The target is a winged helix-turn-helix transcriptional regulator from Streptomyces atriruber.

Target sequence: MTRSRAQDPNVCGVTAAIAVIDGKWKTALLWPLESGPCRPGEMLRLLPGLTEKVLTQALREMEADGLVHREVYDVRPLKTVYSLTDFGRDLCAALAPLSDWGHRRLDRMAEDRDESSSRTAS

Starting minibinder sequence: SGIALRRADRVLSSLLADPDPDAASYLFEMGQIARRASREEKRRILERIKERLKEAEGKPEARAIIESMIAMFERELAAEEAREAQ

In silico complex, binder last:
Amino acid sequence: MTRSRAQDPNVCGVTAAIAVIDGKWKTALLWPLESGPCRPGEMLRLLPGLTEKVLTQALREMEADGLVHREVYDVRPLKTVYSLTDFGRDLCAALAPLSDWGHRRLDRMAEDRDESSSRTAS
Amino acid sequence: SGIALRRADRVLSSLLADPDPDAASYLFEMGQIARRASREEKRRILERIKERLKEAEGKPEARAIIESMIAMFERELAAEEAREAQ
Repeated sequence: MTRSRAQDPNVCGVTAAIAVIDGKWKTALLWPLESGPCRPGEMLRLLPGLTEKVLTQALREMEADGLVHREVYDVRPLKTVYSLTDFGRDLCAALAPLSDWGHRRLDRMAEDRDESSSRTAS
Repeated sequence: SGIALRRADRVLSSLLADPDPDAASYLFEMGQIARRASREEKRRILERIKERLKEAEGKPEARAIIESMIAMFERELAAEEAREAQ
């Protein structure tokens, strides 16, 4: 038994959401996709260190999770474009308040560090 | 307000101080800031990122991530201008 049922991504909504963003590049890919439809070559150019193999796997997983839609245009040469689904945009919107909370936590940590320094200096 | 700019500066400072930065993590964090920023805030952040790029001298991994941030903000601002022109 590696996980309690309360932490199972098929039972716990928070755990399910974390599992969807559990991938080094998935969350970074949300940024270019949110700006508009994006070709794989563009994503590779925008994200340093991302390889074609890793990108292909990440996009496949995001498509399986319903976050992205792959459109293939019947032109020469063949053109593939990825875009966020409505569900993918919902995920992006859900991450914003969590990020806001995290930034407030970082502000408190910085204030605590500054107060310690001020007390020592006075 | 300067909240978006302050948060972007924090991300940049953390990145520049990181001896082994994870590009995906920093790009995700900056992306969340960009998503909440107004167009004018995005322009101010982009100017600040360009100003601080010189701080990445001798830090090729951090420099690449900062250049990616620049490209992302430029792409977003261009997309917003195109939508307005319709």

All structures and outcomes here are computed predictions, not assay measurements.

## Round 1: M72

What is modeled first is the binder mutation M72→F, and it appears to impair binding. On helix 4, M72 lies against the target's W31, P32, L46 and L47. Phenylalanine reaches the same residues, so a rigid ring may fit this hydrophobic patch less well than a flexible chain. The starting design is retained.

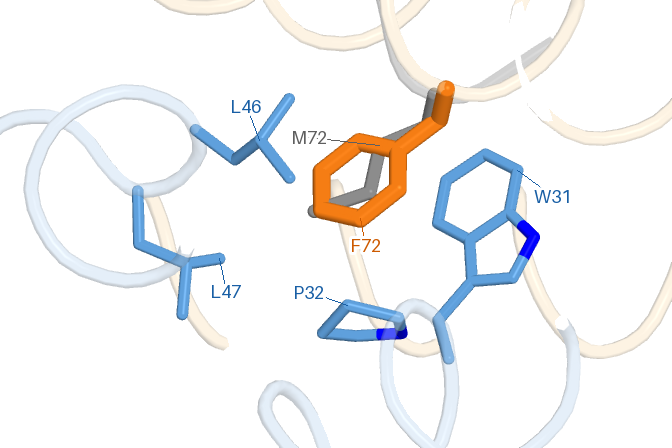
M72→F beside target W31, P32, L46 and L47, with the old side chain gray, the new one orange and target residues blue. Throughout, dashed lines are the polar contacts of just the one model drawn; the text goes by what most predictions agree on, which may be fewer bonds.

## Round 2: R35

Provided R35→H is present, the binder's hold is predicted to tighten. The helix 2 arginine forms a salt bridge with target E34, hydrogen-bonds to the C92 backbone and touches A93. Histidine stays against E34 and C92 and hydrogen-bonds to E34, suggesting that a compact polar ring suits this site better than a long charged chain. H35 is carried forward.

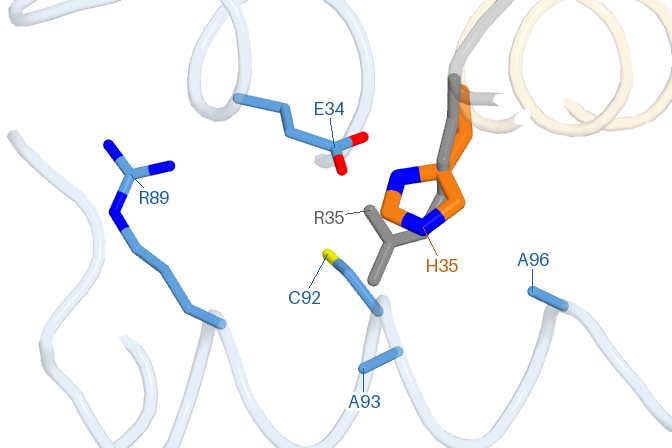
R35→H near target E34, C92, A93 and A96.

## Round 3: A24 and M72

Against the best design so far, A24→K with M72→W likely loses heavily on predicted binding. Binder A24, on helix 2, adjoins target K24 and W25, while M72 occupies the patch around target W31. The mutant cannot be placed reliably, so charge repulsion at the first site and crowding at the second remain conjectures. Neither mutation is kept.

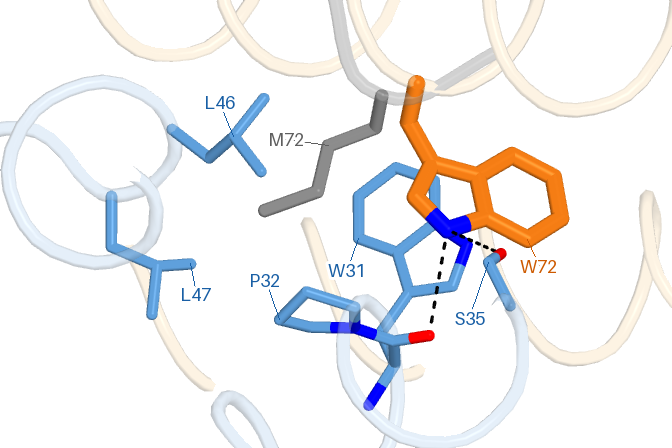
M72→W among target W31, P32, L46 and L47.

## Round 4: M30 and I65

The modeled pair is M30→Y and I65→K, and it appears to impair binding severely. Tyrosine preserves the contact of M30, on helix 2, with target W31, and lysine, like I65 on helix 4, only grazes target P48. These contacts do not explain the loss, though added bulk or charge could disturb the binder's own packing. Both are discarded.

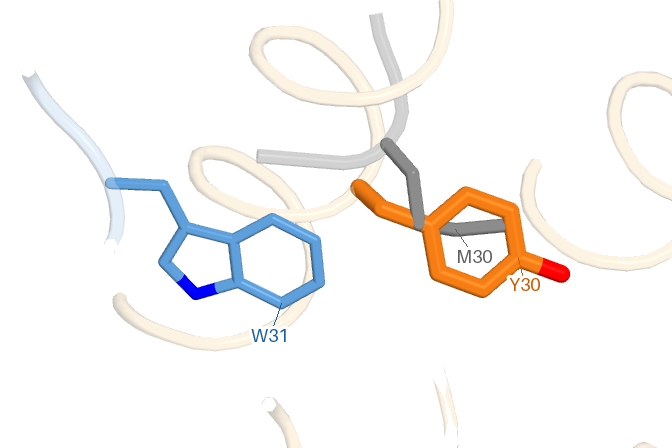
M30→Y beside target W31.

## Round 5: R7 and A34

With R7→Q and A34→W present, the binder's hold is expected to loosen sharply. On helix 1, glutamine still meets target H103 but lacks the arginine's salt bridge to D100. On helix 2, A34 rests against target W31, whereas tryptophan finds no stable contact, perhaps for lack of room. Their effects cannot be separated here, and neither is retained.

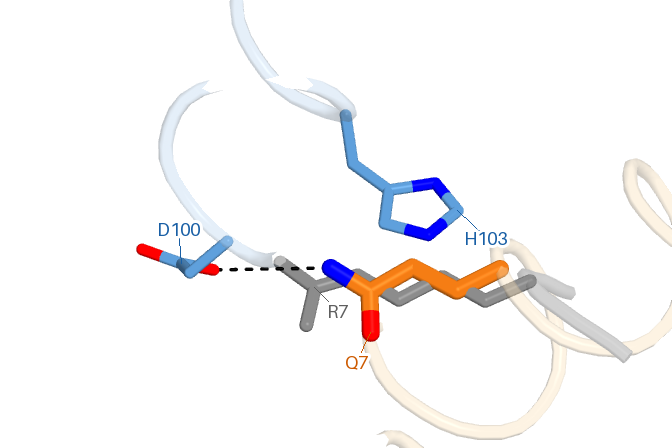
R7→Q near target D100 and H103.

## Round 6: I65 and R75

Compared with the best design so far, I65→F with R75→Y likely loses by a wide margin on predicted binding. R75 ties helix 4 to the target through a salt bridge with E42 and hydrogen bonds to the backbone of P32 and P37. Neither new ring engages the target steadily. Since I65 only brushes target P48, the missing arginine is the more plausible cause. The pair is dropped.

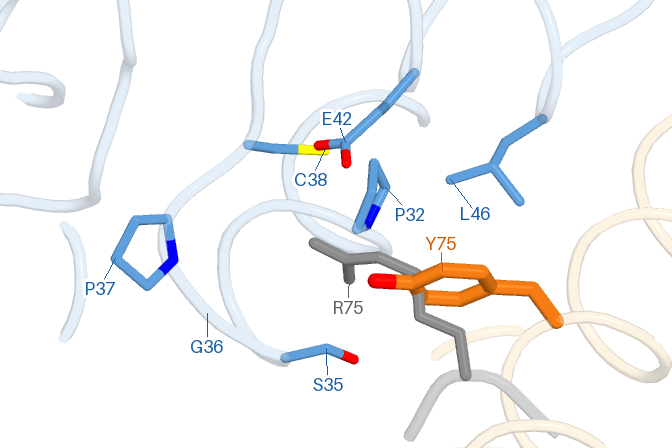
R75→Y near target P32, P37 and E42.

## Round 7: R7

What is modeled here is R7→N, and it appears to leave binding essentially unaffected. Asparagine keeps the contact with target H103 and gives up the salt bridge to D100, which therefore seems dispensable. This casts suspicion on A34→W in round 5, although glutamine and asparagine need not behave alike. The binder keeps R7.

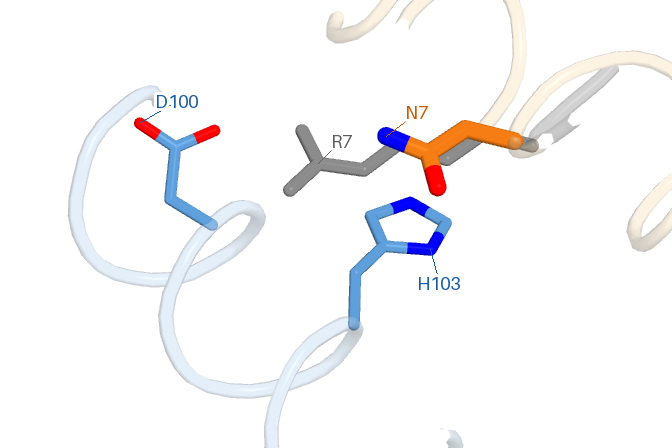
R7→N beside target D100 and H103.

## Round 8: A64, M69 and R75

When A64→V, M69→R and R75→Q are combined, the predicted hold loosens greatly. Beforehand, these helix 4 residues respectively touch target P48, skim W31 and pair with E42. No reliable complex emerges afterward, so the costs of removing one charge and placing another near target W31 can only be inferred. All three are set aside.

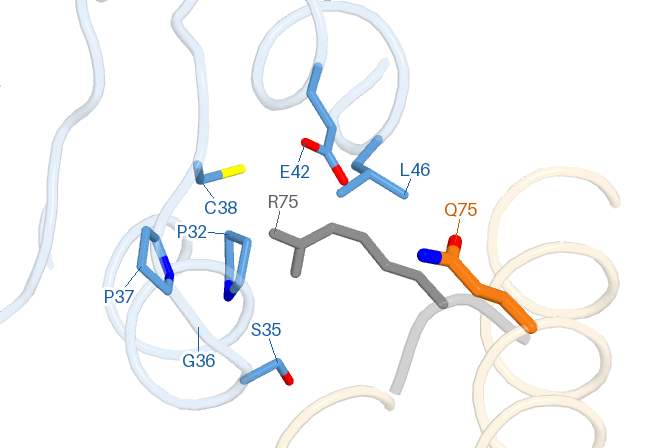
R75→Q near target P32, P37 and E42.

## Round 9: Q32

Against the best design so far, Q32→I likely ties on predicted binding. Both side chains lean from helix 2 onto target S99, which suggests that the amide is unnecessary and that hydrophobicity alone adds little. The design is unchanged.

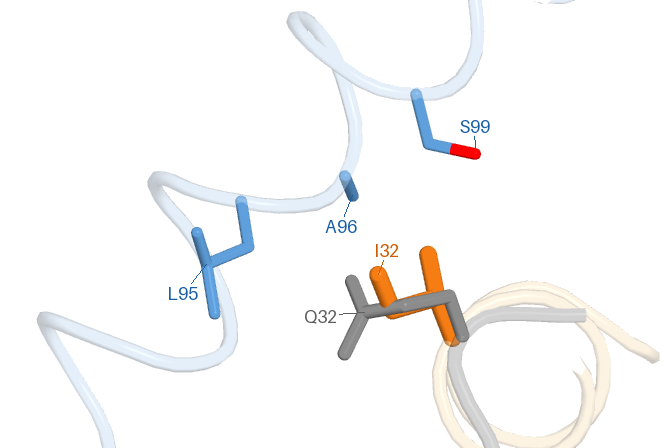
Q32→I beside target L95, A96 and S99.

## Round 10: M30, A64 and E76

The modeled combination is M30→V, A64→W and E76→L, and it appears to impair binding drastically. Binder M30 and A64 lie against target W31 and P48 respectively, and E76, on helix 4, hydrogen-bonds to W31. Leucine cannot make that bond, valine has less reach and tryptophan needs more room, but without a trustworthy bound structure the cause stays open. None is kept.

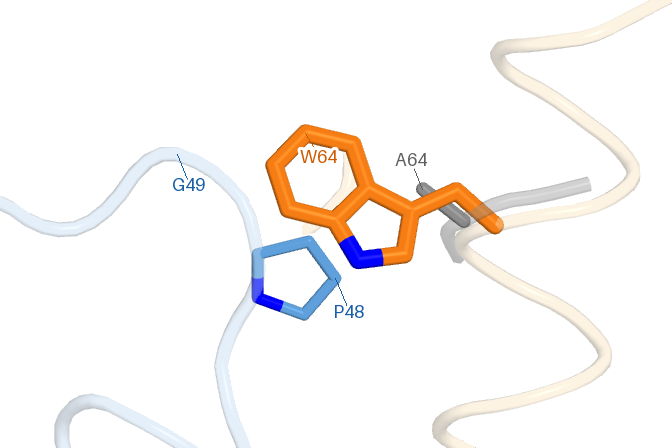
A64→W beside target P48 and G49.

## Round 11: R75

Provided R75→E is present, the hold is predicted to loosen greatly. Glutamate merely grazes target L46, forfeiting the backbone hydrogen bonds and the E42 salt bridge, and binder M72 loses target L47. A carboxylate cannot donate to backbone carbonyls and probably repels E42. This single mutation points directly to the value of R75, which stays.

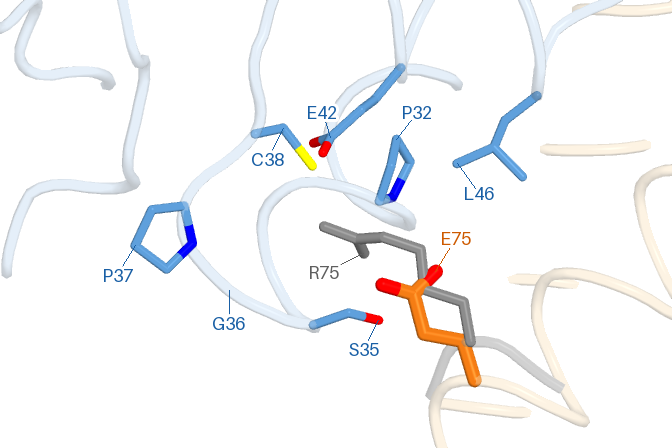
R75→E near target P32, P37, E42 and L46.

## Round 12: R7, A24 and L27

Relative to the best design so far, the set R7→N, A24→I and L27→A likely loses heavily on predicted binding. N7 lacks the bridge to target D100, while I24 keeps target K24 and W25. Shortening L27 on helix 2 leaves only a faint contact with target L47, and binder F28 loses target L95. Because R7→N alone is neutral, the helix 2 mutations are the likelier cause. The set is rejected.

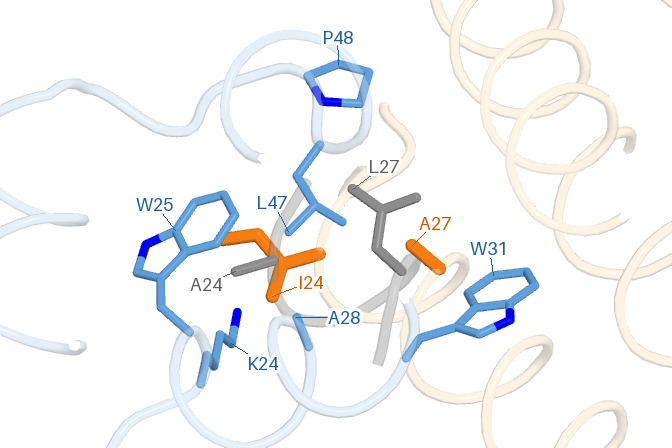
A24→I and L27→A near target K24, W25, W31 and L47.

## Round 13: Q32, F73 and E76

What is modeled in this case is Q32→M with F73→L and E76→Q, and it appears to enhance binding. Where Q32 meets target S99, methionine reaches L95 and A96, a nonpolar surface that may suit its unbranched chain. On helix 4, L73 maintains the contact with target W31, and Q76 preserves the hydrogen bond to it without a charge. No single mutation can be credited, and all three are carried forward.

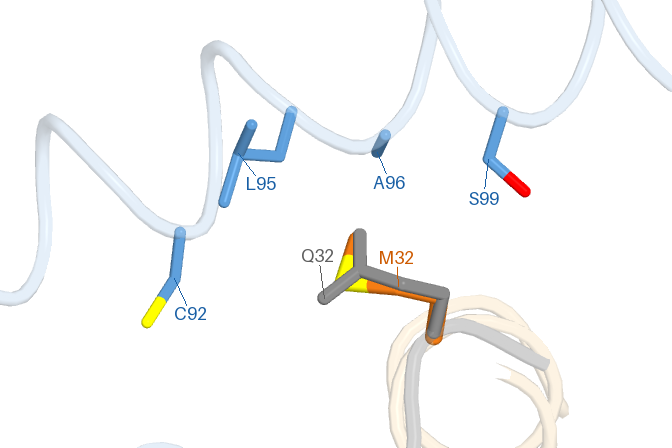
Q32→M beside target L95, A96 and S99.

## Round 14: F28 and R75

With F28→L and R75→S in place, the hold is expected to loosen sharply. On helix 2, F28 spans target T27 and L95, whereas leucine reaches only T27. Serine just brushes target S35, apparently too short to reproduce the arginine's backbone bonds and unable to form its salt bridge. Either loss may contribute, and both original residues stay.

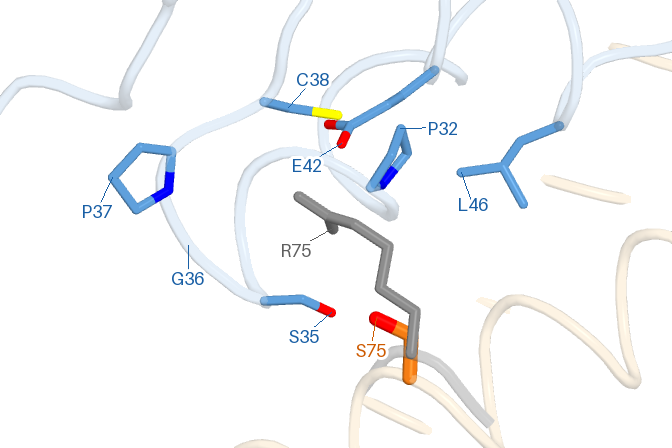
R75→S near target P32, S35, P37 and E42.

## Round 15: A64 and I65

Against the best design so far, A64→I with I65→A likely loses on predicted binding. Binder position 64 still meets target P48, while position 65 loses its marginal contact there. So small a difference hardly explains the result, and removing I65 may instead weaken the binder's internal packing. Neither is adopted.

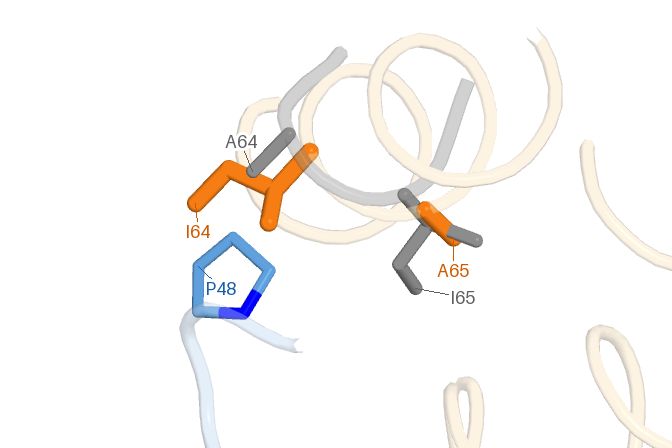
A64→I and I65→A beside target P48.

## Round 16: A64

The modeled mutation is A64→M, and it appears to leave binding about the same. Methionine rests on target P48 as alanine does and finds no new partner. The site seems to tolerate a flexible chain without rewarding it, and A64 remains.

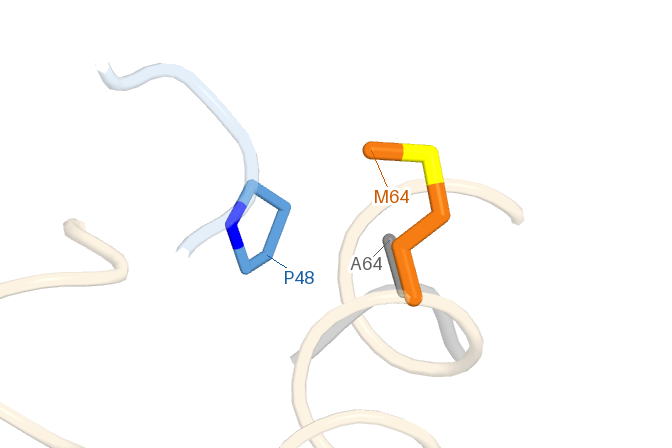
A64→M beside target P48.

## Round 17: R10, A23 and L73

Once R10→Y, A23→H and L73→Y are present, the predicted hold loosens greatly. On helix 1, Y10 keeps target L106 but loses the salt bridge to D107. On helix 2, H23 turns glancing contacts with target W25 and P48 into closer ones and hydrogen-bonds to the P48 backbone, while Y73 still touches W31. The lost charge or the added bulk may outweigh these gains. All three are discarded.

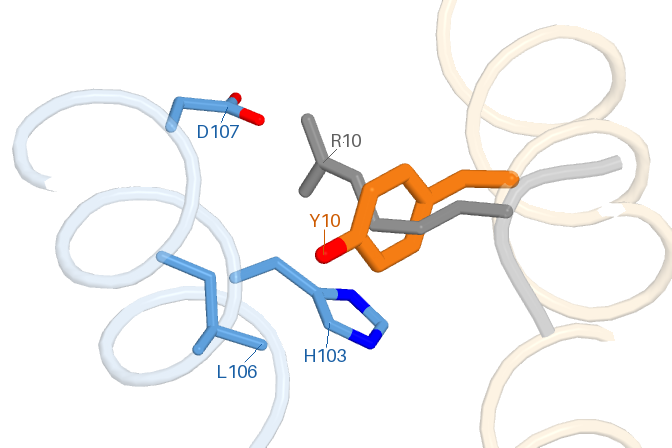
R10→Y near target H103, L106 and D107.

## Round 18: S14 and E29

Compared with the best design so far, S14→R with E29→D likely wins on predicted binding. On helix 2, E29 has no stable partner, but the shorter aspartate hydrogen-bonds to target H103, and binder H35 gains target A96. Position 14, on helix 1, makes no lasting contact in either form. The new bond is a plausible explanation, although an indirect effect of R14 cannot be excluded. Both are carried forward.

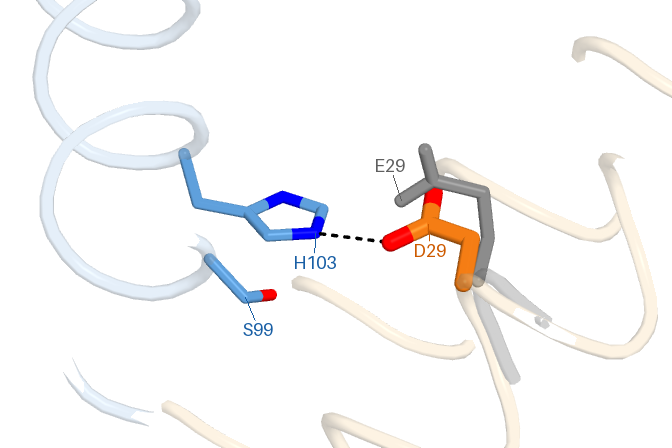
E29→D beside target S99 and H103.

## Round 19: A24, D29 and H35

What is modeled here is A24→E with D29→E and H35→R, and it appears to impair binding. Binder E24 adds a hydrogen bond to the target's W25 backbone, but binder D22 loses its salt bridge to target K24. E29 gives up target H103, and R35 restores the bridge to target E34 while leaving A96. The two reversions probably contribute, consistent with rounds 2 and 18. None of the three is kept.

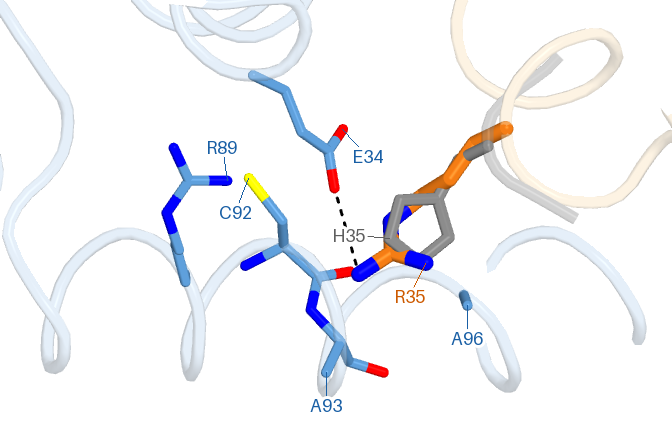
H35→R near target E34, C92, A93 and A96.

## The resulting design

The best design overall comes from round 18 and carries S14→R, E29→D, Q32→M, R35→H, F73→L and E76→Q. It is predicted to bind far better than the starting design, through a confidently modeled interface.

Final sequence: SGIALRRADRVLSRLLADPDPDAASYLFDMGMIAHRASREEKRRILERIKERLKEAEGKPEARAIIESMIAMLERQLAAEEAREAQ

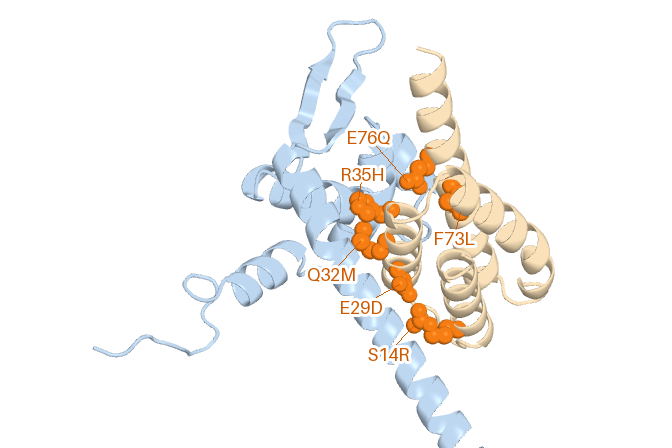
The final complex, with the target pale blue, the binder pale orange and side chains that differ from the start as orange spheres.

## What the predictions favor

The predictions favor a hydrophobic cluster of moderate bulk around target W31, formed by binder M30, A34, M69, M72 and L73, with Q76 supplying a hydrogen bond. Beside it, binder R75 has the clearest support: it bonds to the backbone of target P32, G36 and P37 and pairs with E42, and every design lacking it fares far worse.

Along helix 2, the favored design has a small A24 against target K24 and W25, an aromatic F28 spanning T27 and L95, a short acidic D29 facing H103, a flexible M32 near L95 and a compact polar H35 at E34. Of these, only the benefit of H35 is shown in isolation. Binder D22, R36 and R10 add salt bridges to target K24, D100 and D107 respectively, while positions 7 and 64 tolerate asparagine and methionine.

The predictions argue against replacing R75 or putting an aromatic ring at position 72. Less certainly, since these mutations come in combinations, they disfavor large rings at 30 and 34, shortening L27 or F28, and replacing R10 or I65.